# Fitting a helical minibinder to a pectinesterase inhibitor domain

The surface covered by this binder is a strongly acidic patch, formed by two helices and the loop between them, on a pectinesterase inhibitor domain-containing protein from the IRL clade. Among its aspartates and glutamates lie a leucine, a methionine and a tyrosine. A 63-residue minibinder meets the patch with its second and third helices. All structures and binding effects described here are computational predictions, with no experimental measurements behind them.

Target sequence, possibly one domain of a longer protein: MAASTYLSLLFTISIFFISHATLPTSNPKLYQNVCKQPGKTDFEQRCLTLIESYPPLTQINDRLTFCRSFVKMVAIEKTTKAQEYVKQMMNKYPSSQPIKECATEKYDTLVNELKAVLNEDPDLIDMDAKYAADALDECETVLAREKIVNVSSIYTLNNNMMLLADIVRITASNL

Starting binder: MSLIEEFEREMEEALREGDVERARAIEKEFYRQAIKTLSPEEREEAWALLRRYRGQWRALRSR

Predicted complex (target, then binder):
Amino acid sequence: MAASTYLSLLFTISIFFISHATLPTSNPKLYQNVCKQPGKTDFEQRCLTLIESYPPLTQINDRLTFCRSFVKMVAIEKTTKAQEYVKQMMNKYPSSQPIKECATEKYDTLVNELKAVLNEDPDLIDMDAKYAADALDECETVLAREKIVNVSSIYTLNNNMMLLADIVRITASNL
Amino acid sequence: MSLIEEFEREMEEALREGDVERARAIEKEFYRQAIKTLSPEEREEAWALLRRYRGQWRALRSR
């Protein structure tokens, strides 16, 4: 009885250690590599949280496929909805030229550059993403001239849209 | 002639002629060559130049 019980306990302990030792390997998925940027912990966490809310994206292992799927599933929708918000601000403050430029010219550029990724030569996709990021920077530059209307919500929105452009640019590097 | 000077010459000609397809082709080739051949500092200059001309030839495309 004691020898049999001892062997049973050792077997159970070994199974427990083997199960514990078989934790998932640390080979990172493509999206985890995209999100991991040296010295950019805030970017990494925001990137992971966003992409993990779209589970099909977490399974893509090809950079071009990931880049275009991310744009199709996430970036175009979110930037289009963001533009709708800035247009609501434009309608509320129709005398603000800075808000109008952001809502129309700058956000049109942002959305159109991201749409261009779907058909762009792979080695030029990072160029499209840089133009998208520039459109957001230009929006913030013109908004700096707005002295009366509180535009802090647009700055917050632009920061969220910059995350999208950066994911595309980083993914497309070396294509 | 430098990569930048050749780009400016060809792009100015394409814009003067309203040749949007040629302007886009010049933009694409300049970007490819800038990545291959320019230092990081020179790439920033090249990028500023690309931004300046982009507005011009994209406006022609919208017509």

Residues numbered above 100 belong to the target, and all others mentioned belong to the binder. Each candidate is built from, and compared with, the template, meaning the best design so far. The starting binder is the first template.

## The aromatic contacts and the acidic loop

The first candidate is Tyr31→Ser/Trp47→Phe. Tyr31, on helix 2, rests against the target's Leu124, Asp126 and Met127 and hydrogen-bonds to Asp126. Trp47, on helix 3, covers Met127, Lys130, Tyr131 and Asp134 and hydrogen-bonds to Asp134. Predicted binding is greatly reduced, and the binder can no longer be placed reliably. Both replacements are smaller and probably leave too little surface against the target, though their effects cannot be separated.

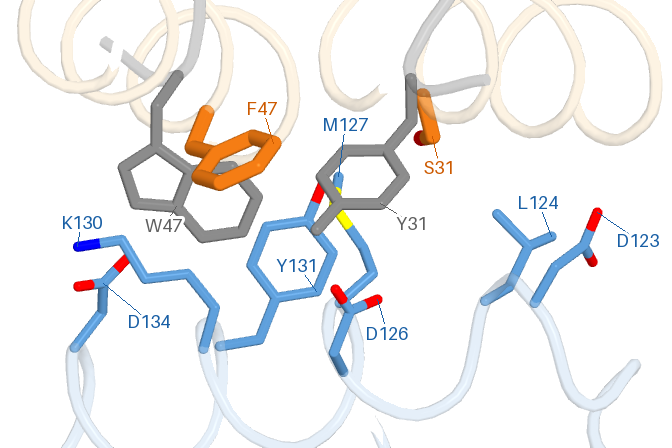
Tyr31→Ser/Trp47→Phe near Leu124, Asp126, Met127, Tyr131 and Asp134, with old side chains in gray, new ones in orange and target residues in blue. Each close-up shows one of several predicted models, with close polar atoms joined by dashes; only those that persist from model to model count as bonds in the text.

Arg32→Leu alters a helix 2 residue that forms salt bridges with Asp121 and Asp123 in the target's loop while leaning on Leu124. The result is a large predicted loss. Leucine touches Asp123 and Leu124 but cannot pair with a carboxylate, which suggests that the loop needs a positive charge here.

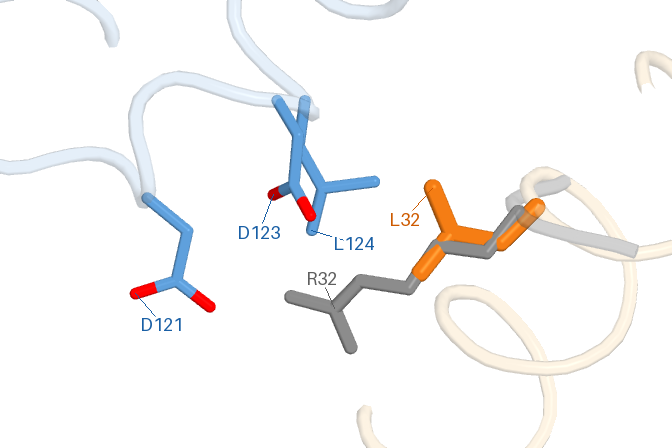
Arg32→Leu beside the target's Asp121, Asp123 and Leu124.

On helix 3, Arg51 lies against the target's Asp134 and forms a salt bridge with it. With Arg51→Gln, the modelled interface deteriorates sharply. Glutamine finds a hydrogen bond to Glu138, but the Asp134 pairing disappears and Trp47 loses several contacts. A neutral polar group seems a poor replacement for a positive charge among these acids.

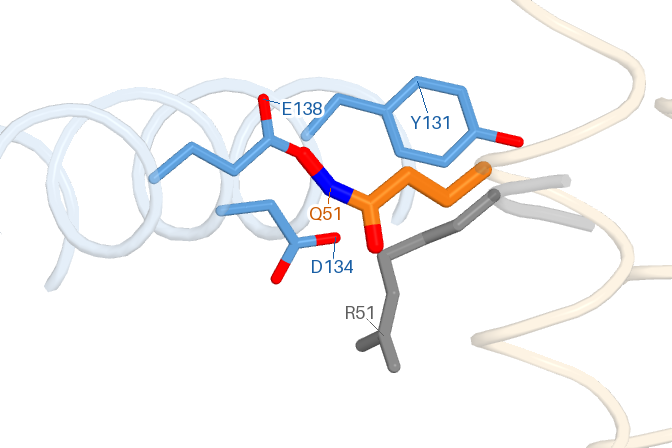
Arg51→Gln with the target's Tyr131, Asp134 and Glu138.

## Helix 3 and its neighbors across the interface

In Arg54→His/Gly55→Lys, the arginine being replaced pairs with the target's Glu113 and lies against Tyr131, while the glycine has no lasting contact. Predicted binding is improved, and this candidate becomes the template. His54 retains both partners, now meeting Glu113 through a hydrogen bond, and Lys55 adds a salt bridge to Glu138. Tyr31 gains a hydrogen bond to Lys130, while Trp47 lets go of Met127 and Asp134. The new charge pair may help, as may removing a flexible glycine from a helix, but neither substitution is tested alone.

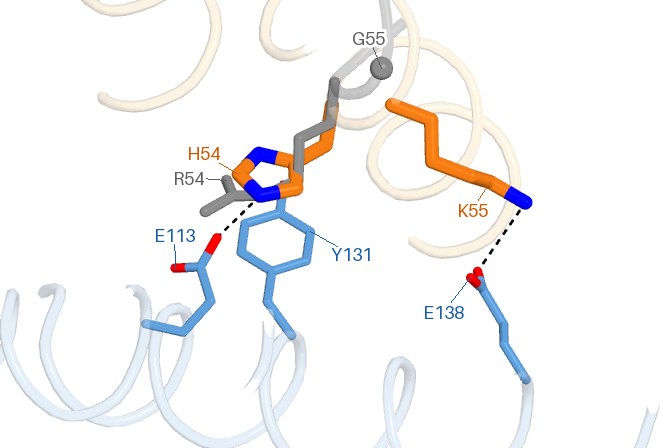
Arg54→His/Gly55→Lys facing the target's Glu113, Tyr131 and Glu138.

Glu27→Asp/Arg51→Asp shortens a helix 2 residue that touches Met127 and hydrogen-bonds to Tyr131, and reverses the charge paired with Asp134. A large predicted loss follows. Asp27 still reaches Tyr131, though not Met127. Asp51 pairs with the target's Lys130 but also sits close to Asp134. Repulsion between those aspartates is a likely cause, consistent with the earlier cost of neutralizing position 51.

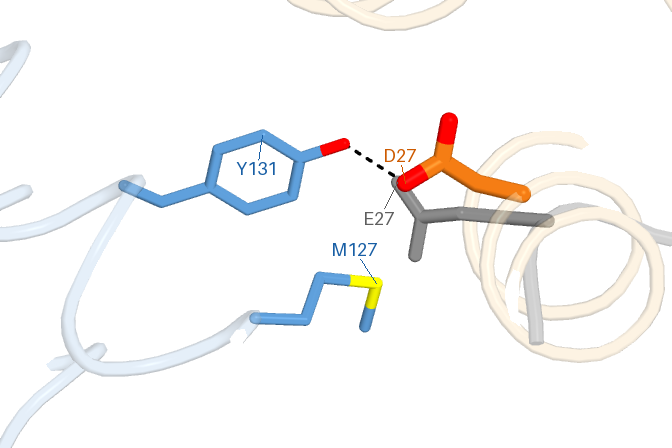
The Glu27→Asp substitution beside the target's Met127 and Tyr131.

Ile35→Lys/Arg51→Lys changes a helix 2 residue with no regular target contact, along with the arginine facing Asp134. The modelled interface improves, and both substitutions enter the template. Lys51 preserves the salt bridge to Asp134. Lys35 pairs with Asp126 and hydrogen-bonds to the backbone of Asp123, while the binder's Arg58 picks up Glu105 and Glu138. The added positive charge beside the acidic loop plausibly contributes, although its share is not isolated.

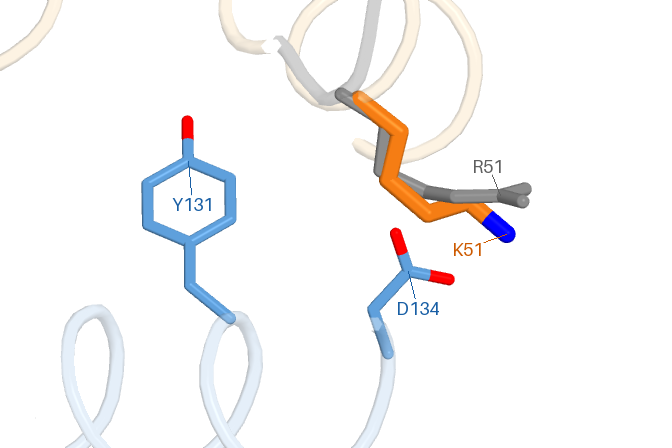
The Arg51→Lys substitution near the target's Tyr131 and Asp134.

## Charged contacts and peripheral positions

Arg24→Tyr/Arg32→Asn replaces two arginines on helix 2. Arg24 forms salt bridges with the target's Glu120 and Asp128, and Arg32 with Asp121 and Asp123. Predicted binding is greatly reduced, with no dependable placement of the binder. Removing both charges probably undermines the hold on the loop. Since a substitution at position 32 is already costly alone, this says little about Arg24.

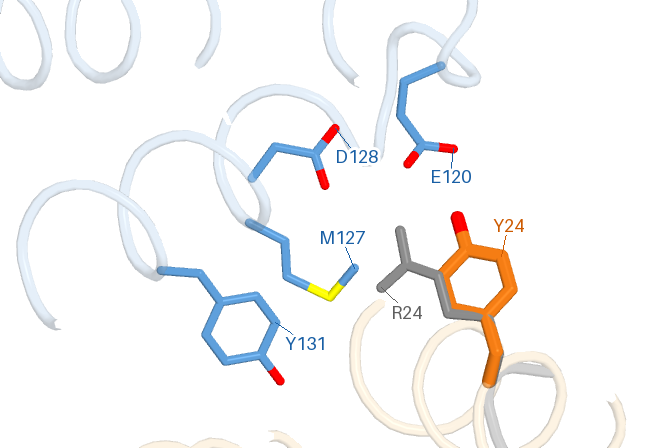
Arg24→Tyr, laid onto the template's pose, near the target's Glu120, Met127, Asp128 and Tyr131.

Ser62→Ala affects a residue near the end of helix 3 that does not engage the target. Predicted binding is essentially unchanged, so the template keeps serine. Alanine makes no contact either, as might be expected so far from the interface.

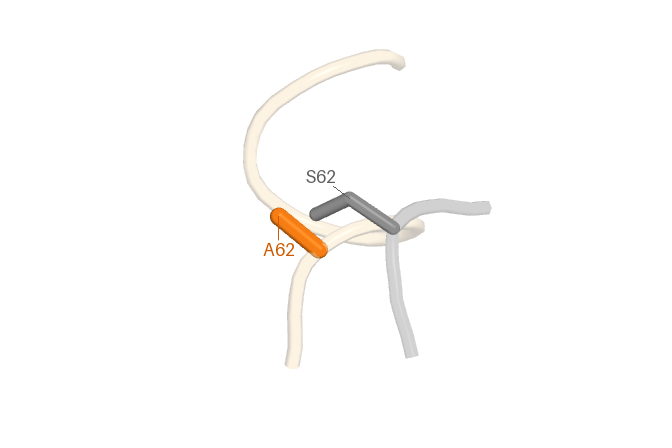
Ser62→Ala, with no target residue close enough to be drawn.

In Lys51→Arg/Arg58→Phe, the original lysine pairs with Asp134. Arg58 bridges to the target's Glu105 and Glu138 and touches Thr109, although it also lies near the positive Lys106. This time the modelled interface deteriorates. Arg51 maintains the Asp134 salt bridge, whereas Phe58 only grazes Thr109 and Asn112. The lost charge pairs at position 58 are the likelier explanation.

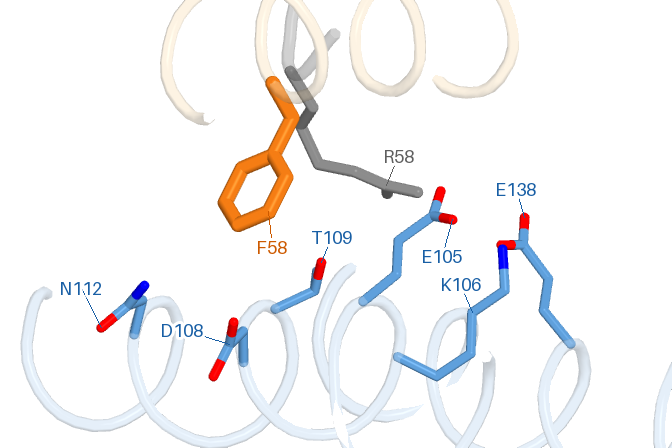
The Arg58→Phe substitution among the target's Glu105, Lys106, Thr109, Asn112 and Glu138.

Trp47→Arg/Leu50→Phe exchanges a tryptophan now resting on the target's Lys130 and Tyr131, and a leucine that just brushes Tyr131. The pair brings a predicted loss. Arg47 forms a salt bridge with Asp134 but gives up the tryptophan's contacts, and Phe50 remains only marginally engaged. Arg24 also loses its salt bridges. Even on an acidic target, an extra charge may not repay the loss of a broad aromatic surface.

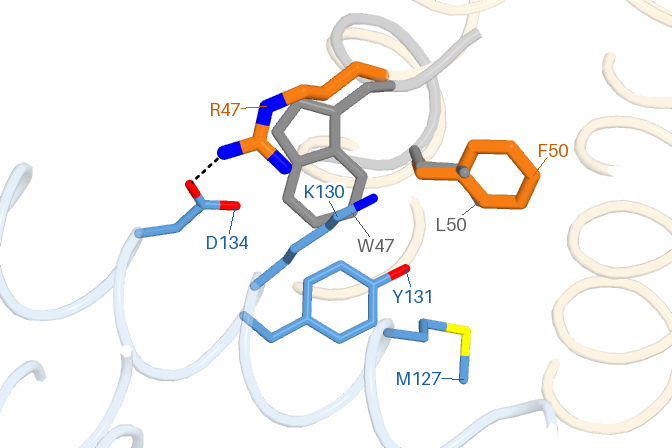
Trp47→Arg/Leu50→Phe near the target's Met127, Lys130, Tyr131 and Asp134.

Glu45→Ile removes a negative charge from a helix 3 position with no persistent target contact. Predicted binding stays about the same, and the substitution is not retained. Isoleucine is equally uninvolved, suggesting that making the binder less negative achieves little at a position away from the target.

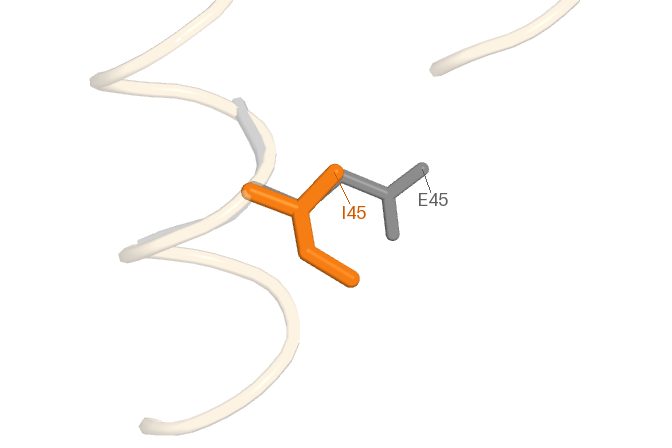
Glu45→Ile, with no target residue within drawing range.

Lys28→Arg/Ala48→Glu involves a helix 2 lysine that pairs with Glu120 and touches Leu124, plus a helix 3 alanine outside the contact surface. There is no appreciable predicted gain or loss, and the template stands. Arg28 keeps the lysine's partners and adds Asp121, while Glu48 stays clear of the target. However, Arg24 loses Glu120 and Asp128, and Arg58 loses Glu105, so the salt bridges may simply be redistributed.

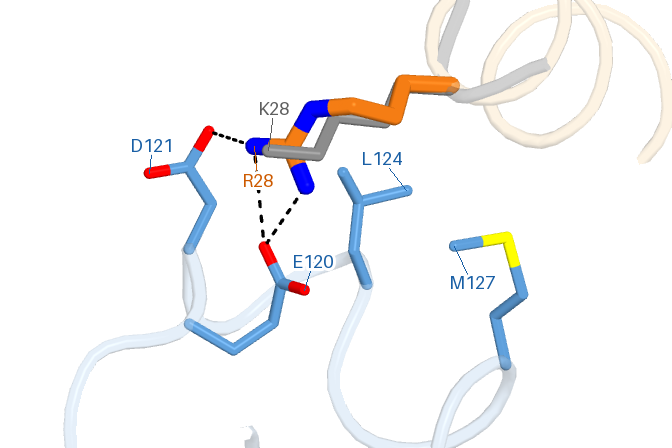
The Lys28→Arg substitution beside the target's Glu120, Asp121, Leu124 and Met127.

Leu60→Ile changes the branching of a helix 3 side chain that has no sustained contact with the target. The outcome is a predicted gain, and Ile60 joins the template. It does not engage the target either. Elsewhere, Arg24 gains a salt bridge to Glu113, and Arg32 fits less closely against Asp123 while keeping their charge pairing. A subtle shift within the binder is possible, but the contacts do not establish a cause.

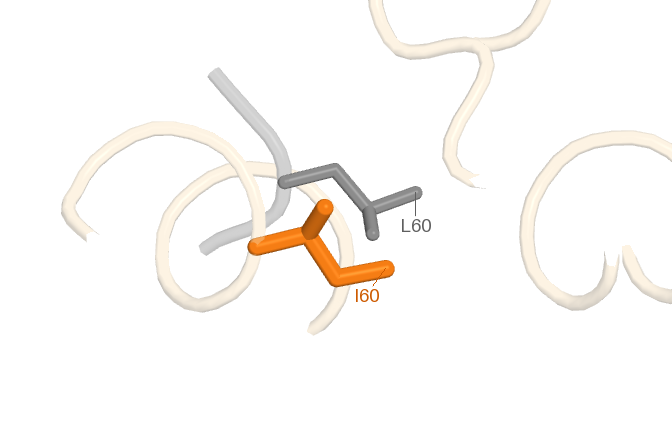
Leu60→Ile, with no target residue near enough to appear.

## The loop and the surface around Tyr131

Leu38→Tyr/His54→Arg combines a change in a binder loop, away from the target, with replacement of the histidine that hydrogen-bonds to Glu113 and rests against Tyr131. Predicted binding is reduced. Tyr38 finds no partner. Arg54 pairs with Glu113 and still touches Tyr131, and Lys51 and Lys55 gain salt bridges, but Arg24 loses those to Glu113, Glu120 and Asp128. The two arginines may compete for Glu113, although an effect of Tyr38 cannot be excluded.

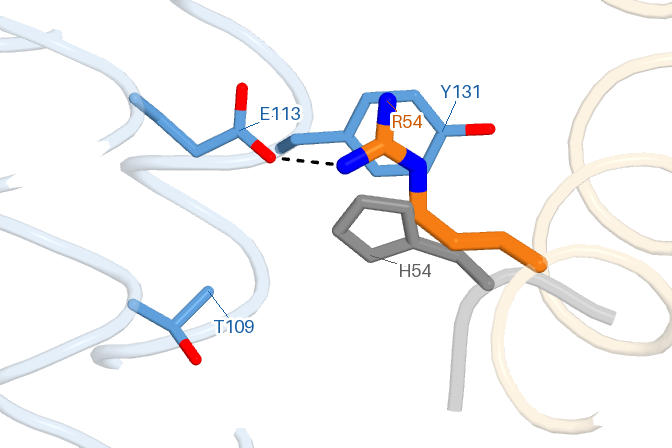
The His54→Arg substitution near the target's Thr109, Glu113 and Tyr131.

Arg32→Phe puts an aromatic ring in place of the side chain that pairs with Asp121 and Asp123 and touches Leu124. The modelled interface deteriorates markedly. Phenylalanine retains contact only with Asp123. Together with the leucine result, this implies that hydrophobic bulk cannot stand in for the charge.

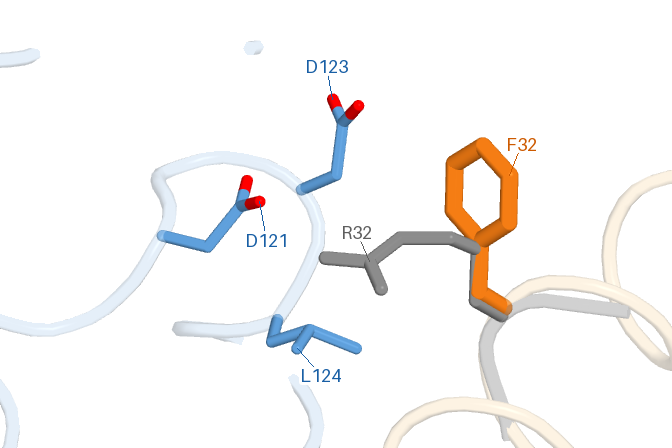
Arg32→Phe against the target's Asp121, Asp123 and Leu124.

Arg32→Leu/His54→Gly changes the same loop-binding arginine, together with the histidine that meets Glu113 and Tyr131. The predicted loss is large. Leu32 again touches Asp123 and Leu124 without salt bridges, Gly54 makes no contact, and Trp47 slips off Tyr131. Arg58 switches from Glu105 to Glu113. The leucine alone could account for the result, leaving the cost of glycine uncertain.

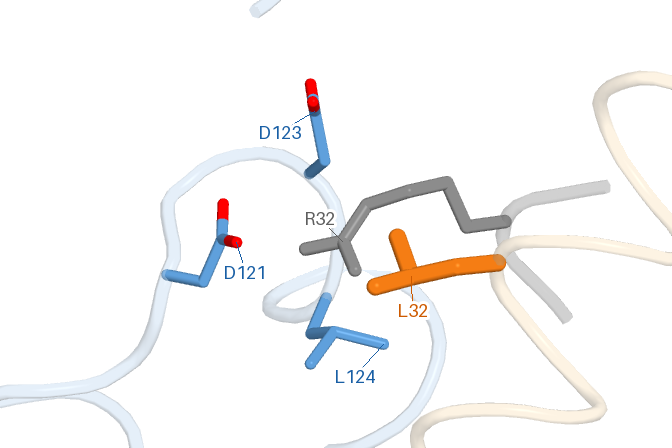
The Arg32→Leu substitution next to the target's Asp121, Asp123 and Leu124.

In Glu27→Asp/Lys35→Val, the glutamate being replaced lies against Tyr131 and hydrogen-bonds to it, while the lysine holds Asp126 and the backbone of Asp123. Predicted binding is greatly reduced. Asp27 preserves the Tyr131 interactions, but Val35 does not reach the target, and Arg24 loses its salt bridges. Suspicion falls mainly on the missing lysine, though the shorter acid may contribute.

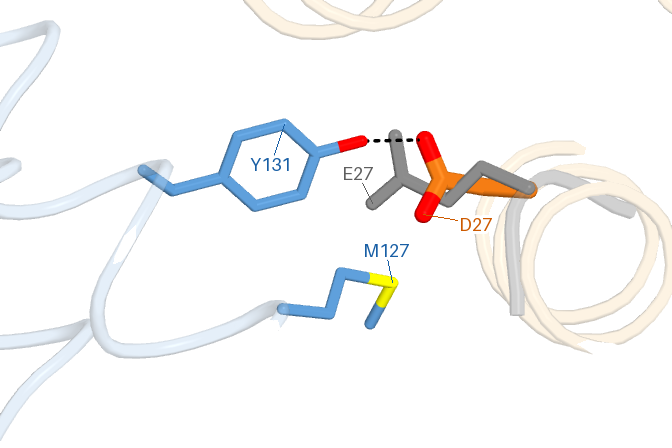
The Glu27→Asp substitution with the target's Met127 and Tyr131.

Tyr31→Arg/Lys51→Met replaces the tyrosine spanning Leu124, Asp126 and Met127, and the lysine that in this template touches Asp134 without a full salt bridge. The modelled interface deteriorates severely. Arg31 still touches Leu124 and Met127, but trades the Asp126 hydrogen bond for one to the backbone of Leu124. Met51 lies against Tyr131 and Asp134, while Trp47 loses Tyr131. Both the missing ring and the missing charge near Asp134 are plausible causes.

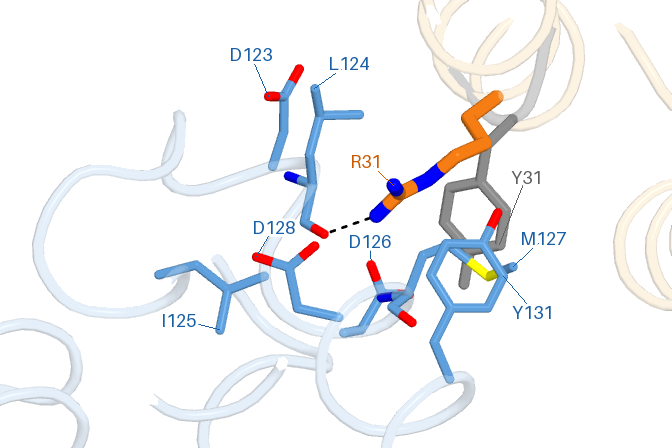
The Tyr31→Arg substitution near the target's Leu124, Asp126 and Met127.

Glu27→Ala trims away the side chain that rests on Tyr131 and hydrogen-bonds to it. Predicted binding is about unchanged, and the template keeps glutamate. Alanine only skims Met127 and Tyr131, and Arg24 loses Glu120. The hydrogen bond therefore appears dispensable, which strengthens the inference that the partner substitutions drove the losses in both Glu27→Asp candidates.

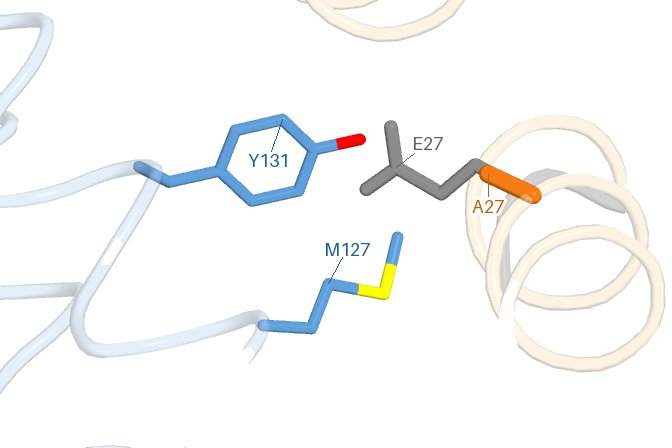
Glu27→Ala beside the target's Met127 and Tyr131.

## The resulting interface

The best design carries Ile35→Lys/Arg51→Lys/Arg54→His/Gly55→Lys/Leu60→Ile. It shows a large predicted gain over the starting binder, and its interface is modelled with confidence.

Final binder: MSLIEEFEREMEEALREGDVERARAIEKEFYRQAKKTLSPEEREEAWALLKRYHKQWRAIRSR

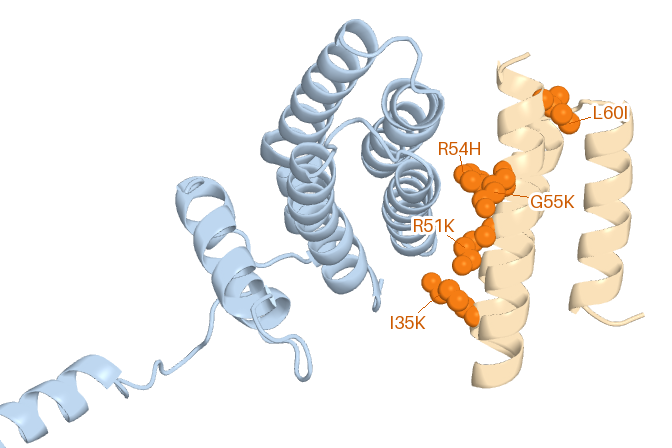
The whole final complex, with the target in pale blue, the binder in pale orange and the side chains that differ from the start as orange spheres.

The predictions favor positive side chains aimed at the target's acids, surrounding an aromatic center. On helix 2, the clearest requirement is Arg32 facing Asp121 and Asp123. Lys35 appears to extend that hold to Asp126, with Arg24 and a lysine or arginine at position 28 meeting Glu120. On helix 3, position 51 favors lysine or arginine beside Asp134, while Lys55 lies against Glu138 and Arg58 pairs with Glu105 and Glu138.

At the center, the favored residues are Tyr31 over Leu124, Asp126 and Met127, Trp47 over Lys130 and Tyr131, and His54 between Glu113 and Tyr131, although the evidence for each comes from paired substitutions. Isoleucine is preferred at position 60 for reasons that remain unclear, and positions 27, 45 and 62 tolerate some change.

The predictions argue against shrinking the central aromatics, placing an acid opposite Asp134 and, above all, exchanging the positive charges at positions 32 and 51 for neutral side chains.